# Design review: a minibinder against UPF0102 protein A3A68_01740

The binder covered an exposed strand near the target's C terminus, the face of the neighbouring N-terminal helix, and the short strand following that helix. The target was UPF0102 protein A3A68_01740, from unclassified Candidatus Saccharibacteria. Every structure and binding effect described here was computed, not measured.

Target sequence: MTTTGTGQQAEAAVAAYLTTLGYKIVDKNWRTKVCEIDLIAKKQQVIYFIEVKFRSSATQGAGWEYIGPQKLKKLKFAASVWAHDHNYNGDYSILAAEVSGAGQGAINIVEIVD

Starting binder, 80 residues: MKLRFISKAPVKSAEETREEIKKEYKKRYKKAKENGDTELAEEILDNFIAGIKYGPGQLSKEEADNYEAVSKKALELLEQ

Backbone model:
């Protein structure tokens, strides 16, 4: 079983959910030689950089323990690269979206606040 | 570092998700058009097009990269 296929399904599900919340999806799987961003969306002139994580079980701890200082630095770096490449000088936020459970599961979205 | 809760929802099938998006955006699009708010109607359509392009669906990469085809389909769906 490939985690890449499950990850792509999770990203598509998060993109669809964000669309129901009024976000415009700007890009998916944006990559450079030095970084990547799972999803990029826009709402009310704010850009959102979204890290998507699939978890096979809801019982695997708190769900957010993987977001530490090192991960946050990587996400902020990727955001700065995207902003530079797109000449974007506006506000942005970083979201983490967890897709949990095999079969019927849940999408849980948090903002990473510095 | 702090985490602020934004939202939680159940995962839905691709077809359920597409229908939910279509229903919500059709409602918003019709209302904007009734109000004569052309700018809002275009914004709603653009967001819907992006949702079709990047959401769970049956579009190939070539189909999703064909903006004219996606936008034509999106408008047809919103005006049903």
């Amino acid at each position: 079983m490939t985690t890449t296929g499950t990850g792509q399904q999770a990203e598509a599900a998060v993109a669809a959910y964000l669309t129901t919340l009024g976000y415009k999806i700007v890009d998916k799987n944006w990559r450079t030689k030095v970084c990547e961003i799972d999803l990029i969306a826009k709402k009310q002139q704010v850009i959102y950089f979204i890290e998507v994580k699939f978890r096979s079980s809801a019982t695997q701890g708190a769900g957010w323990e993987y977001i530490g200082p090192q991960k946050l630095k990587k996400l902020k770096f990727a955001a700065s690269v995207w902003a530079h490449d797109h000449n974007y000088n506006g506000d942005y936020s970083i979201l983490a979206a967890e897709v949990s459970g095999a079969g019927q599961g849940a999408i849980n979205i948090v903002e990473i606040v510095d | 570092m702090k985490l602020r809760f934004i939202s939680k929802a159940p995962v839905k099938s691709a077809e359920e998700t597409r229908e939910e998006i279509k229903k919500e955006y059709k409602k918003r699009y019709k209302k904007a058009k009734e109000n004569g708010d052309t700018e809002l109607a275009e914004e709603i359509l653009d967001n819907f097009i992006a949702g079709i392009k990047y959401g769970p669906g049956q579009l190939s990469k070539e189909e999703a990269d064909n903006y004219e085809a996606v936008s034509k389909k999106a408008l047809e769906l919103l005006e049903q």

The binder's first strand paired with the target backbone from I107 to V113. Its first helix lay against target A16, T19 and T20, and its second helix met target K24 through K28. A script chose the substitutions, making each variant from the best design so far.

## 1. M1L/F5L

For binding to the target, M1L/F5L was predicted to be severely detrimental. Binder M1 had rested against target I67, L72 and I112, while F5 only grazed the target strand. The variant could not be placed reliably and was dropped. Branched leucine may have lacked methionine's reach, or losing the phenylalanine ring may have unsettled the binder.

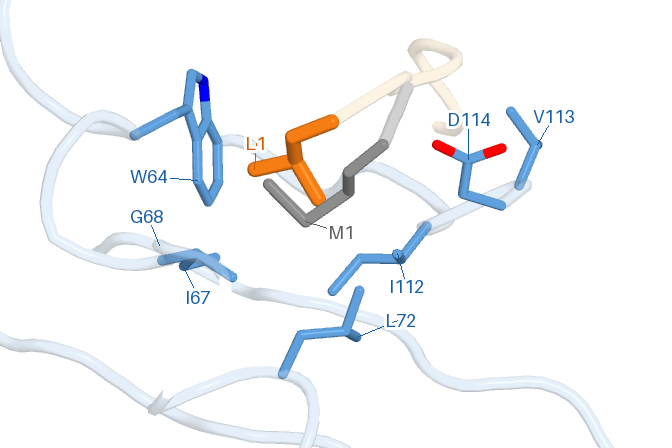
M1L near target I67, L72 and I112, with the old side chain gray, the new one orange and target residues blue. These views use one predicted model apiece and draw its polar contacts as dashes; the discussion ignores those that don't recur across predictions.

## 2. R4Q/F5Y/I6V

According to the model, R4Q/F5Y/I6V likely diminished binding greatly. Binder R4 had formed a salt bridge with target E111, and I6 had lain across target I109, V110 and E111. Glutamine lacks the charge and valine offers less nonpolar surface, but without a dependable complex neither effect could be separated from that of F5Y. The starting design stayed.

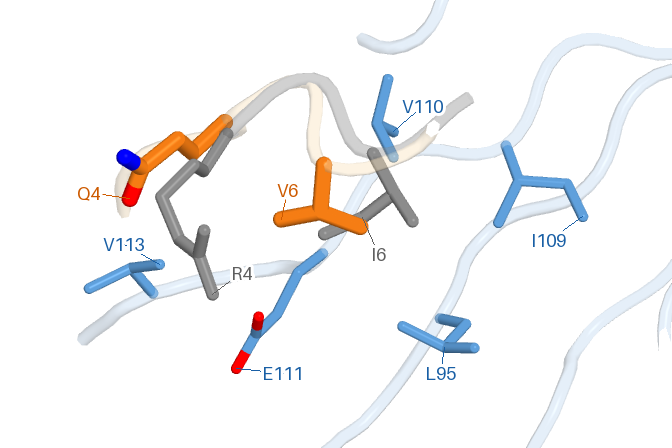
I6V and R4Q beside target I109, V110, E111 and V113.

## 3. R4D/I6H/Y25I

R4D/I6H/Y25I was flagged in the prediction as probably far looser than the starting design, and was discarded. No clear binding mode emerged. Aspartate would put a negative charge near target E111, histidine would make a hydrophobic strand position polar, and isoleucine could not reproduce binder Y25's hydrogen bond to the backbone of target T19. Any of these could have contributed.

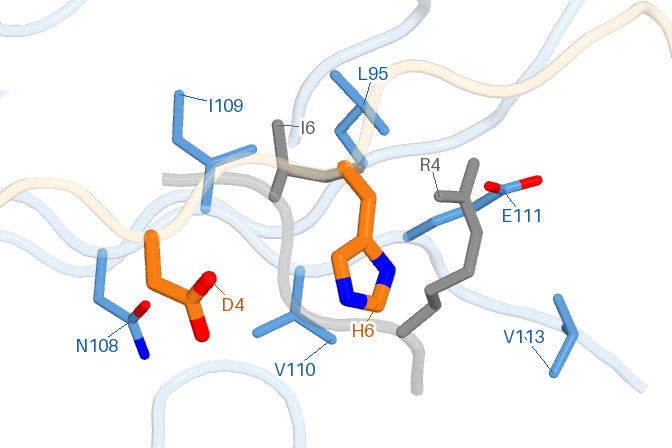
I6H and R4D along the target strand at I109, V110 and E111.

## 4. S7G/A9H/T17M

For predicted binding, S7G/A9H/T17M was beneficial, and it became the best design so far. Binder G7 gave up serine's contacts with target Y17 but stayed paired with the backbone of target I109. H9 kept alanine's contacts with target Y17 and I107, and M17 still lay against target A16.

Elsewhere, the backbone of binder K8 gained a hydrogen bond to target Y17, R28 bonded to the backbone of target T20, and K2 settled against target V113. Packing was lost between M1 and target L72, V11 and target I107, and I21 and target T20. This suggested a modest reseating of the binder, for which no single substitution could be credited.

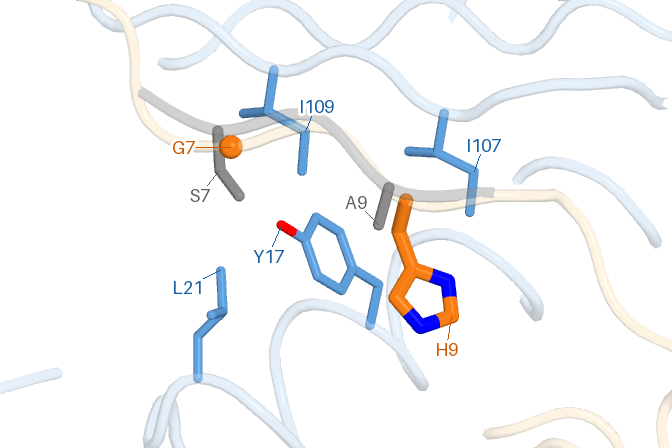
S7G and A9H near target Y17, L21, I107 and I109.

## 5. G51Y/Y54W

The model indicated that G51Y/Y54W likely weakened binding sharply, and it was not kept. Binder Y54 had stretched along target I25 through K28 and hydrogen bonded to the backbone of V26, while G51 just brushed target T19. The variant's placement was uncertain. Tryptophan lacks tyrosine's hydroxyl, and a ring at position 51 may have crowded the target helix.

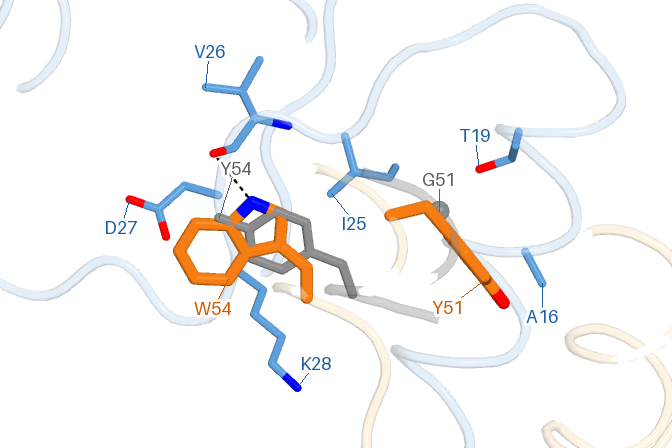
Y54W and G51Y with target T19 and I25 through K28.

## 6. G51A

G51A came out as probably indistinguishable in predicted binding from the best design so far. The added methyl group met target T19 and binder M17 reached target A13, but R28 lost its hydrogen bond to target T20. These shifts may have offset one another. Glycine was retained.

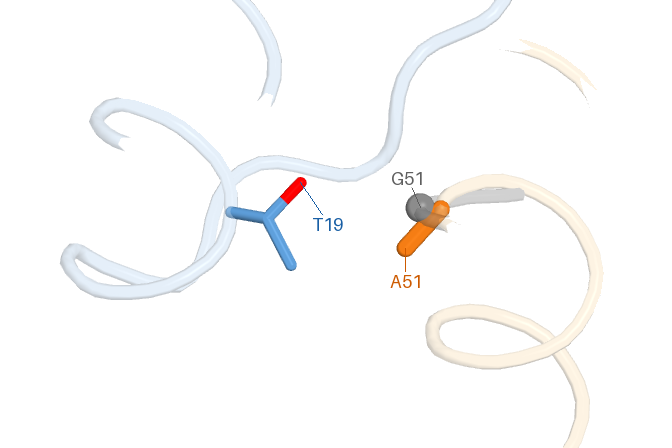
G51A beside target T19.

## 7. K2W/N47E

K2W/N47E was computed to be highly detrimental to binding and was set aside. Binder K2 had paired with and leaned on target V113, and N47 had touched target K24. Glutamate might seem a natural partner for that lysine, but no trustworthy complex was obtained, and the earlier contacts did not explain the loss.

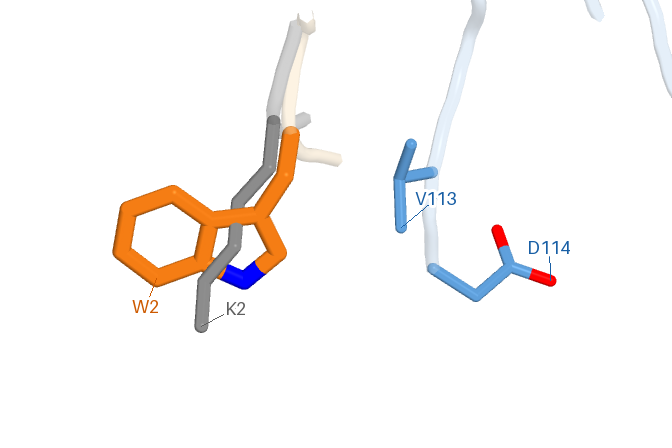
K2W next to target V113 and D114.

## 8. A50G

From what the model said, A50G likely enhanced binding, and it was carried forward. Binder A50 had pressed against target K24 and I25, whereas glycine only skimmed I25, and M17 gained contact with target A13. Glycine usually destabilizes a helix, but removing the methyl group may have let the surrounding surfaces fit more comfortably. The A13 contact alone seemed insufficient, since it had also appeared with the neutral G51A.

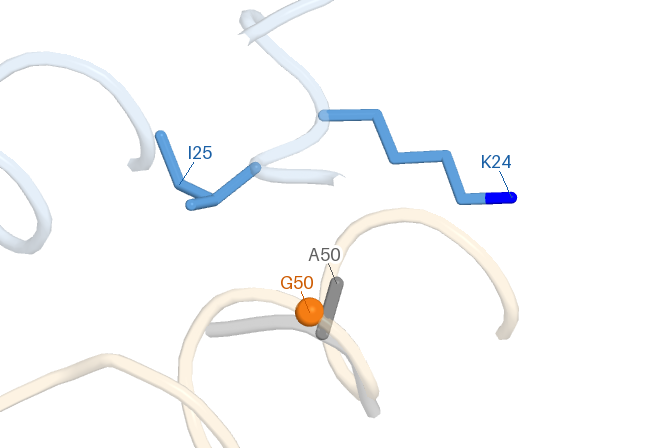
A50G facing target K24 and I25.

## 9. K8T/I21A/F48M

The prediction flagged K8T/I21A/F48M as probably much looser than the best design so far, which stood. Binder K8 had bonded to target Y17 through its backbone, I21 had covered target A16 and T19, and F48 had made no persistent target contact. The variant found no convincing orientation. Alanine may have left a gap between the helices, or F48M may have disturbed the binder's own packing.

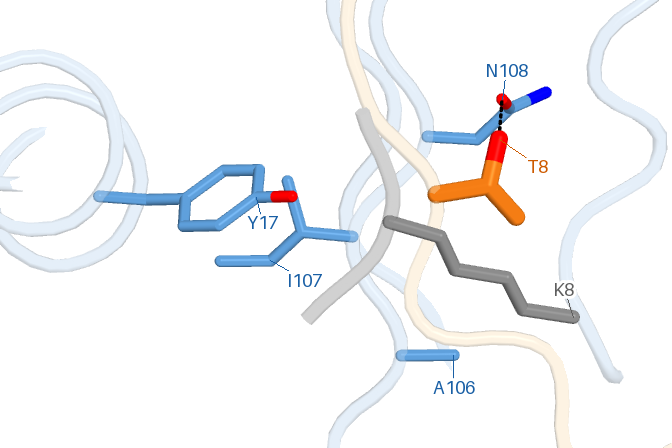
K8T near target Y17, I107 and N108.

## 10. F5L/I21A

For binding to the target, F5L/I21A was predicted to be strongly detrimental, and it was rejected. Its complex was unreliable. Shortening binder I21 would remove nonpolar contact with target A16 and T19, whereas F5 had touched the target only lightly. Both substitutions had already appeared in poor variants, so either remained suspect.

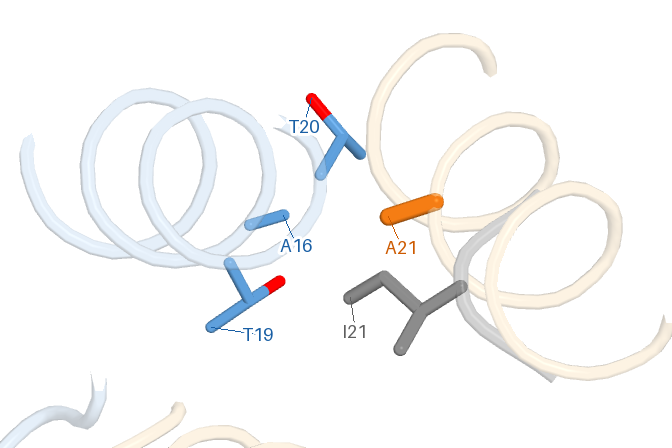
I21A opposite target A16, T19 and T20.

## 11. M17G/I21T

By the model's account, M17G/I21T likely reduced binding greatly, leaving no well-defined complex, and was not adopted. Binder M17 and I21 had together covered target A13, A16 and T19. Such small target residues probably need sizeable nonpolar partners to fill the space between the helices, which glycine and threonine would do poorly.

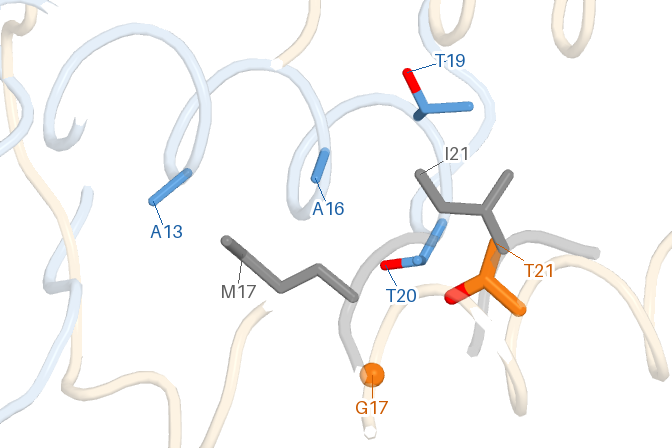
I21T and M17G, laid onto the earlier design's pose, with target A13, A16, T19 and T20.

## 12. M17Y/E20V

M17Y/E20V was modelled as probably far looser than the best design so far and was dropped. Binder M17 had fitted against target A13 and A16, and E20 against target T20. The new contacts could not be established. A rigid ring may have suited this surface less well than flexible methionine, and valine is less favorable in a helix than glutamate.

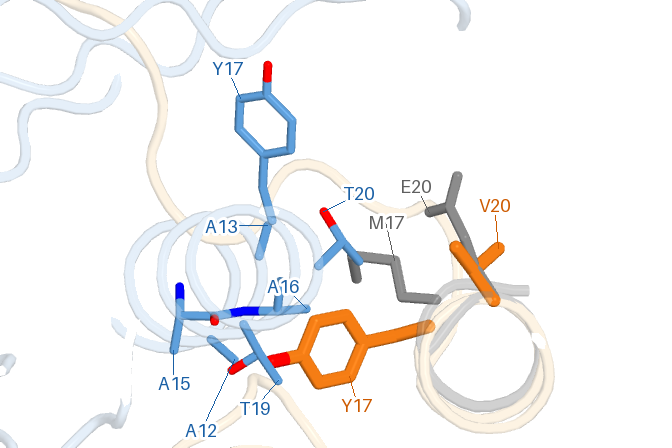
M17Y and E20V, laid onto the earlier design's pose, near target A13, A16 and T20.

## 13. F5L/Y54H/G55F

F5L/Y54H/G55F was very detrimental to computed binding and went no further. No credible arrangement was found. Histidine may have been too short to replace binder Y54 along target I25 through K28, while phenylalanine added bulk where G55 had passed close to target A12 and A15. The presence of F5L further clouded the cause.

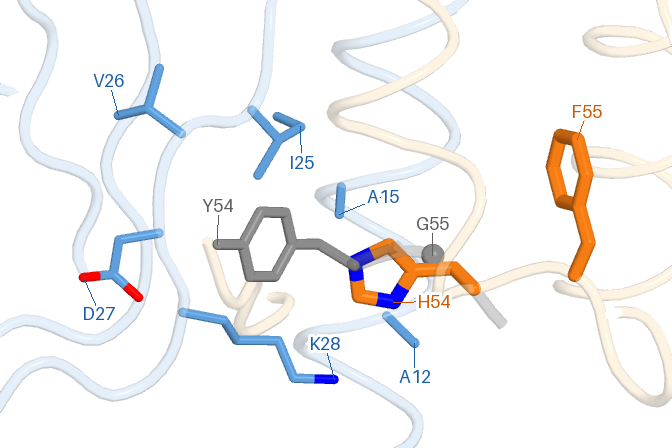
Y54H and G55F, laid onto the earlier design's pose, with target A12, A15 and I25 through K28.

## 14. K8R/Y25F

The model suggested that K8R/Y25F likely diminished binding, so neither substitution was kept. Binder R8 preserved the backbone bond to target Y17 and added packing and hydrogen bonding with target N108. F25 still lay against target T19 but, lacking the hydroxyl, no longer bonded to its backbone. Binder I21 also lost contact with target T19, and R28 its bond to target T20. Loosening along the helix plausibly outweighed the gains on the strand.

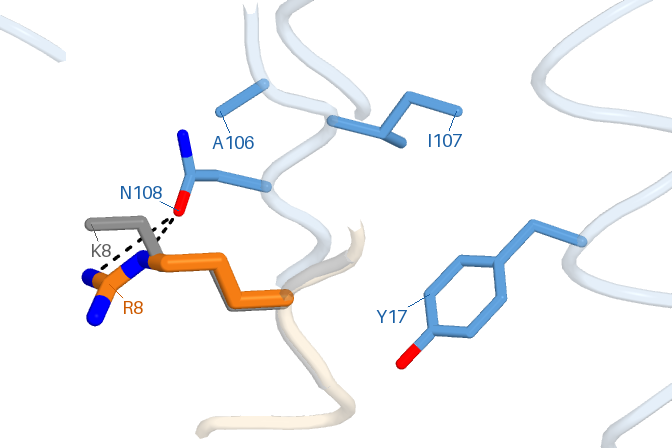
K8R with target Y17, I107 and N108.

## 15. P10S/E20V/D46T

P10S/E20V/D46T was flagged by the model as probably much looser than the best design so far and was discarded. Binder P10 had lightly touched target Q104 through A106, E20 had met target T20, and D46 had formed a salt bridge with target K24. The variant's position was unresolved. Losing that charge pair or proline's rigidity could have mattered, as could E20V.

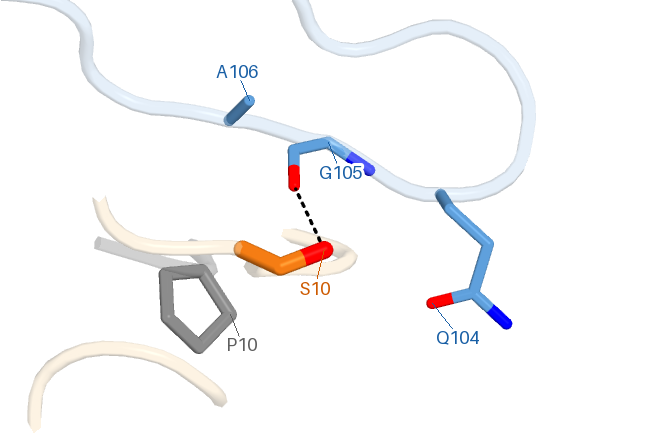
P10S beside target Q104, G105 and A106.

## 16. L3S/V11D/G55E

For predicted binding, L3S/V11D/G55E was severely detrimental, and it was not retained. Binder L3 had nestled among target W64, V110 and I112, V11 had lain against target G105 and A106, and G55 had grazed target A12 and A15. No reliable complex resulted, perhaps because polar or charged groups now faced these largely nonpolar surfaces.

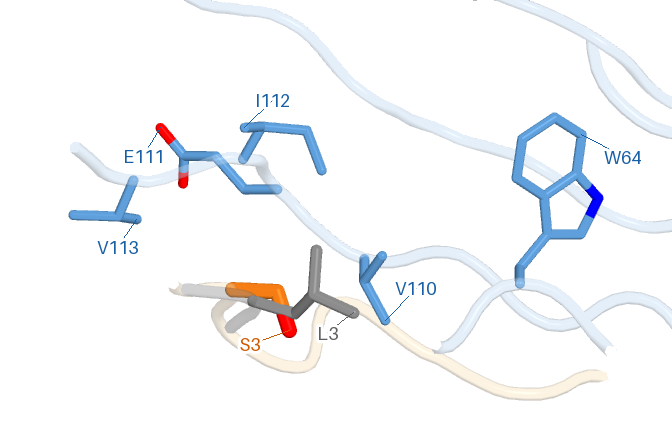
L3S among target W64, V110 and I112.

## 17. K8T/N47I

From what the model said, K8T/N47I likely enhanced binding, and both substitutions were kept. Binder T8 retained the backbone bond to target Y17 and added hydrogen bonds to target N108 and the backbone of I107. I47 kept the contact with target K24 and extended to G22. Threonine suits a strand and holds its hydroxyl near the backbone, while isoleucine can lie along lysine's aliphatic stem, so either could have helped. The result also made I21A or F48M a likelier cause than K8T of the loss in variant 9.

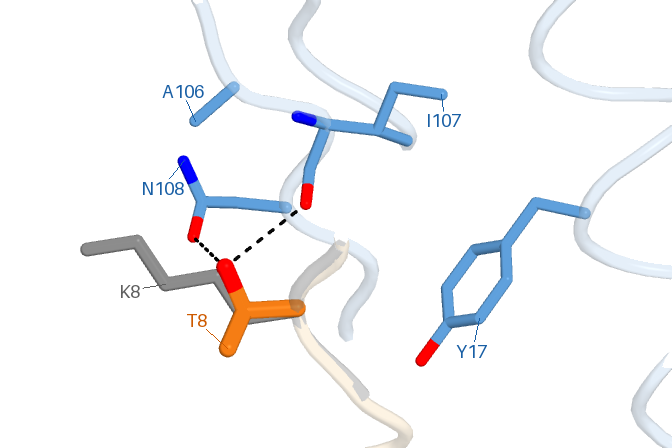
K8T alongside target Y17, A106, I107 and N108.

## The resulting design

The best design overall was variant 17, carrying S7G/K8T/A9H/T17M/N47I/A50G. It was predicted to bind far better than the starting design, with a confidently modelled interface.

Final sequence: MKLRFIGTHPVKSAEEMREEIKKEYKKRYKKAKENGDTELAEEILDIFIGGIKYGPGQLSKEEADNYEAVSKKALELLEQ

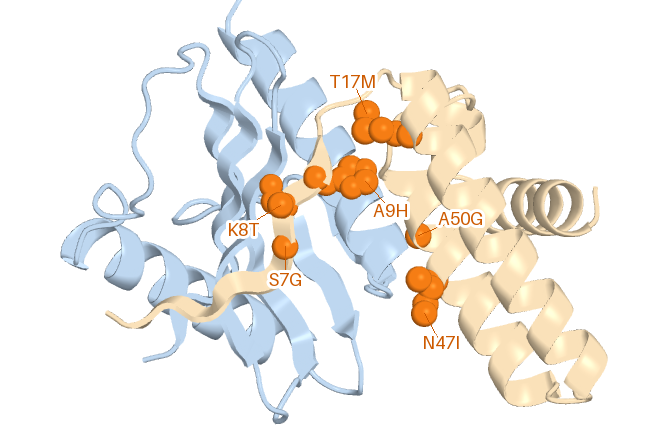
The whole final complex, with the target pale blue, the binder pale orange and side chains that differ from the start as orange spheres.

## What this target wants from a binder

The predictions favored a binder strand paired with target I107 through V113. Nonpolar L3 faced target W64, V110 and I112, nonpolar I6 covered target I109 through E111, and positive R4 met target E111. The favored strand continued with glycine, threonine and histidine at positions 7 to 9, with T8 supplying hydrogen bonds.

Against the target helix, they favored substantial aliphatic side chains at binder positions 17 and 21, and tyrosine at 25 to reach the backbone of target T19. Along target G22 through K28, the preferred binder combination was acidic D46, hydrophobic I47, glycine at 50, and Y54 with both ring and hydroxyl.

Variants that shrank binder I21, removed the charge at 4 or 46, made 3 and 11 polar, replaced F5 or Y54, or put large residues at 51 or 55 were all predicted to bind much worse. These cautions rest on combined substitutions, since only the neutral G51A and the beneficial A50G were tested alone.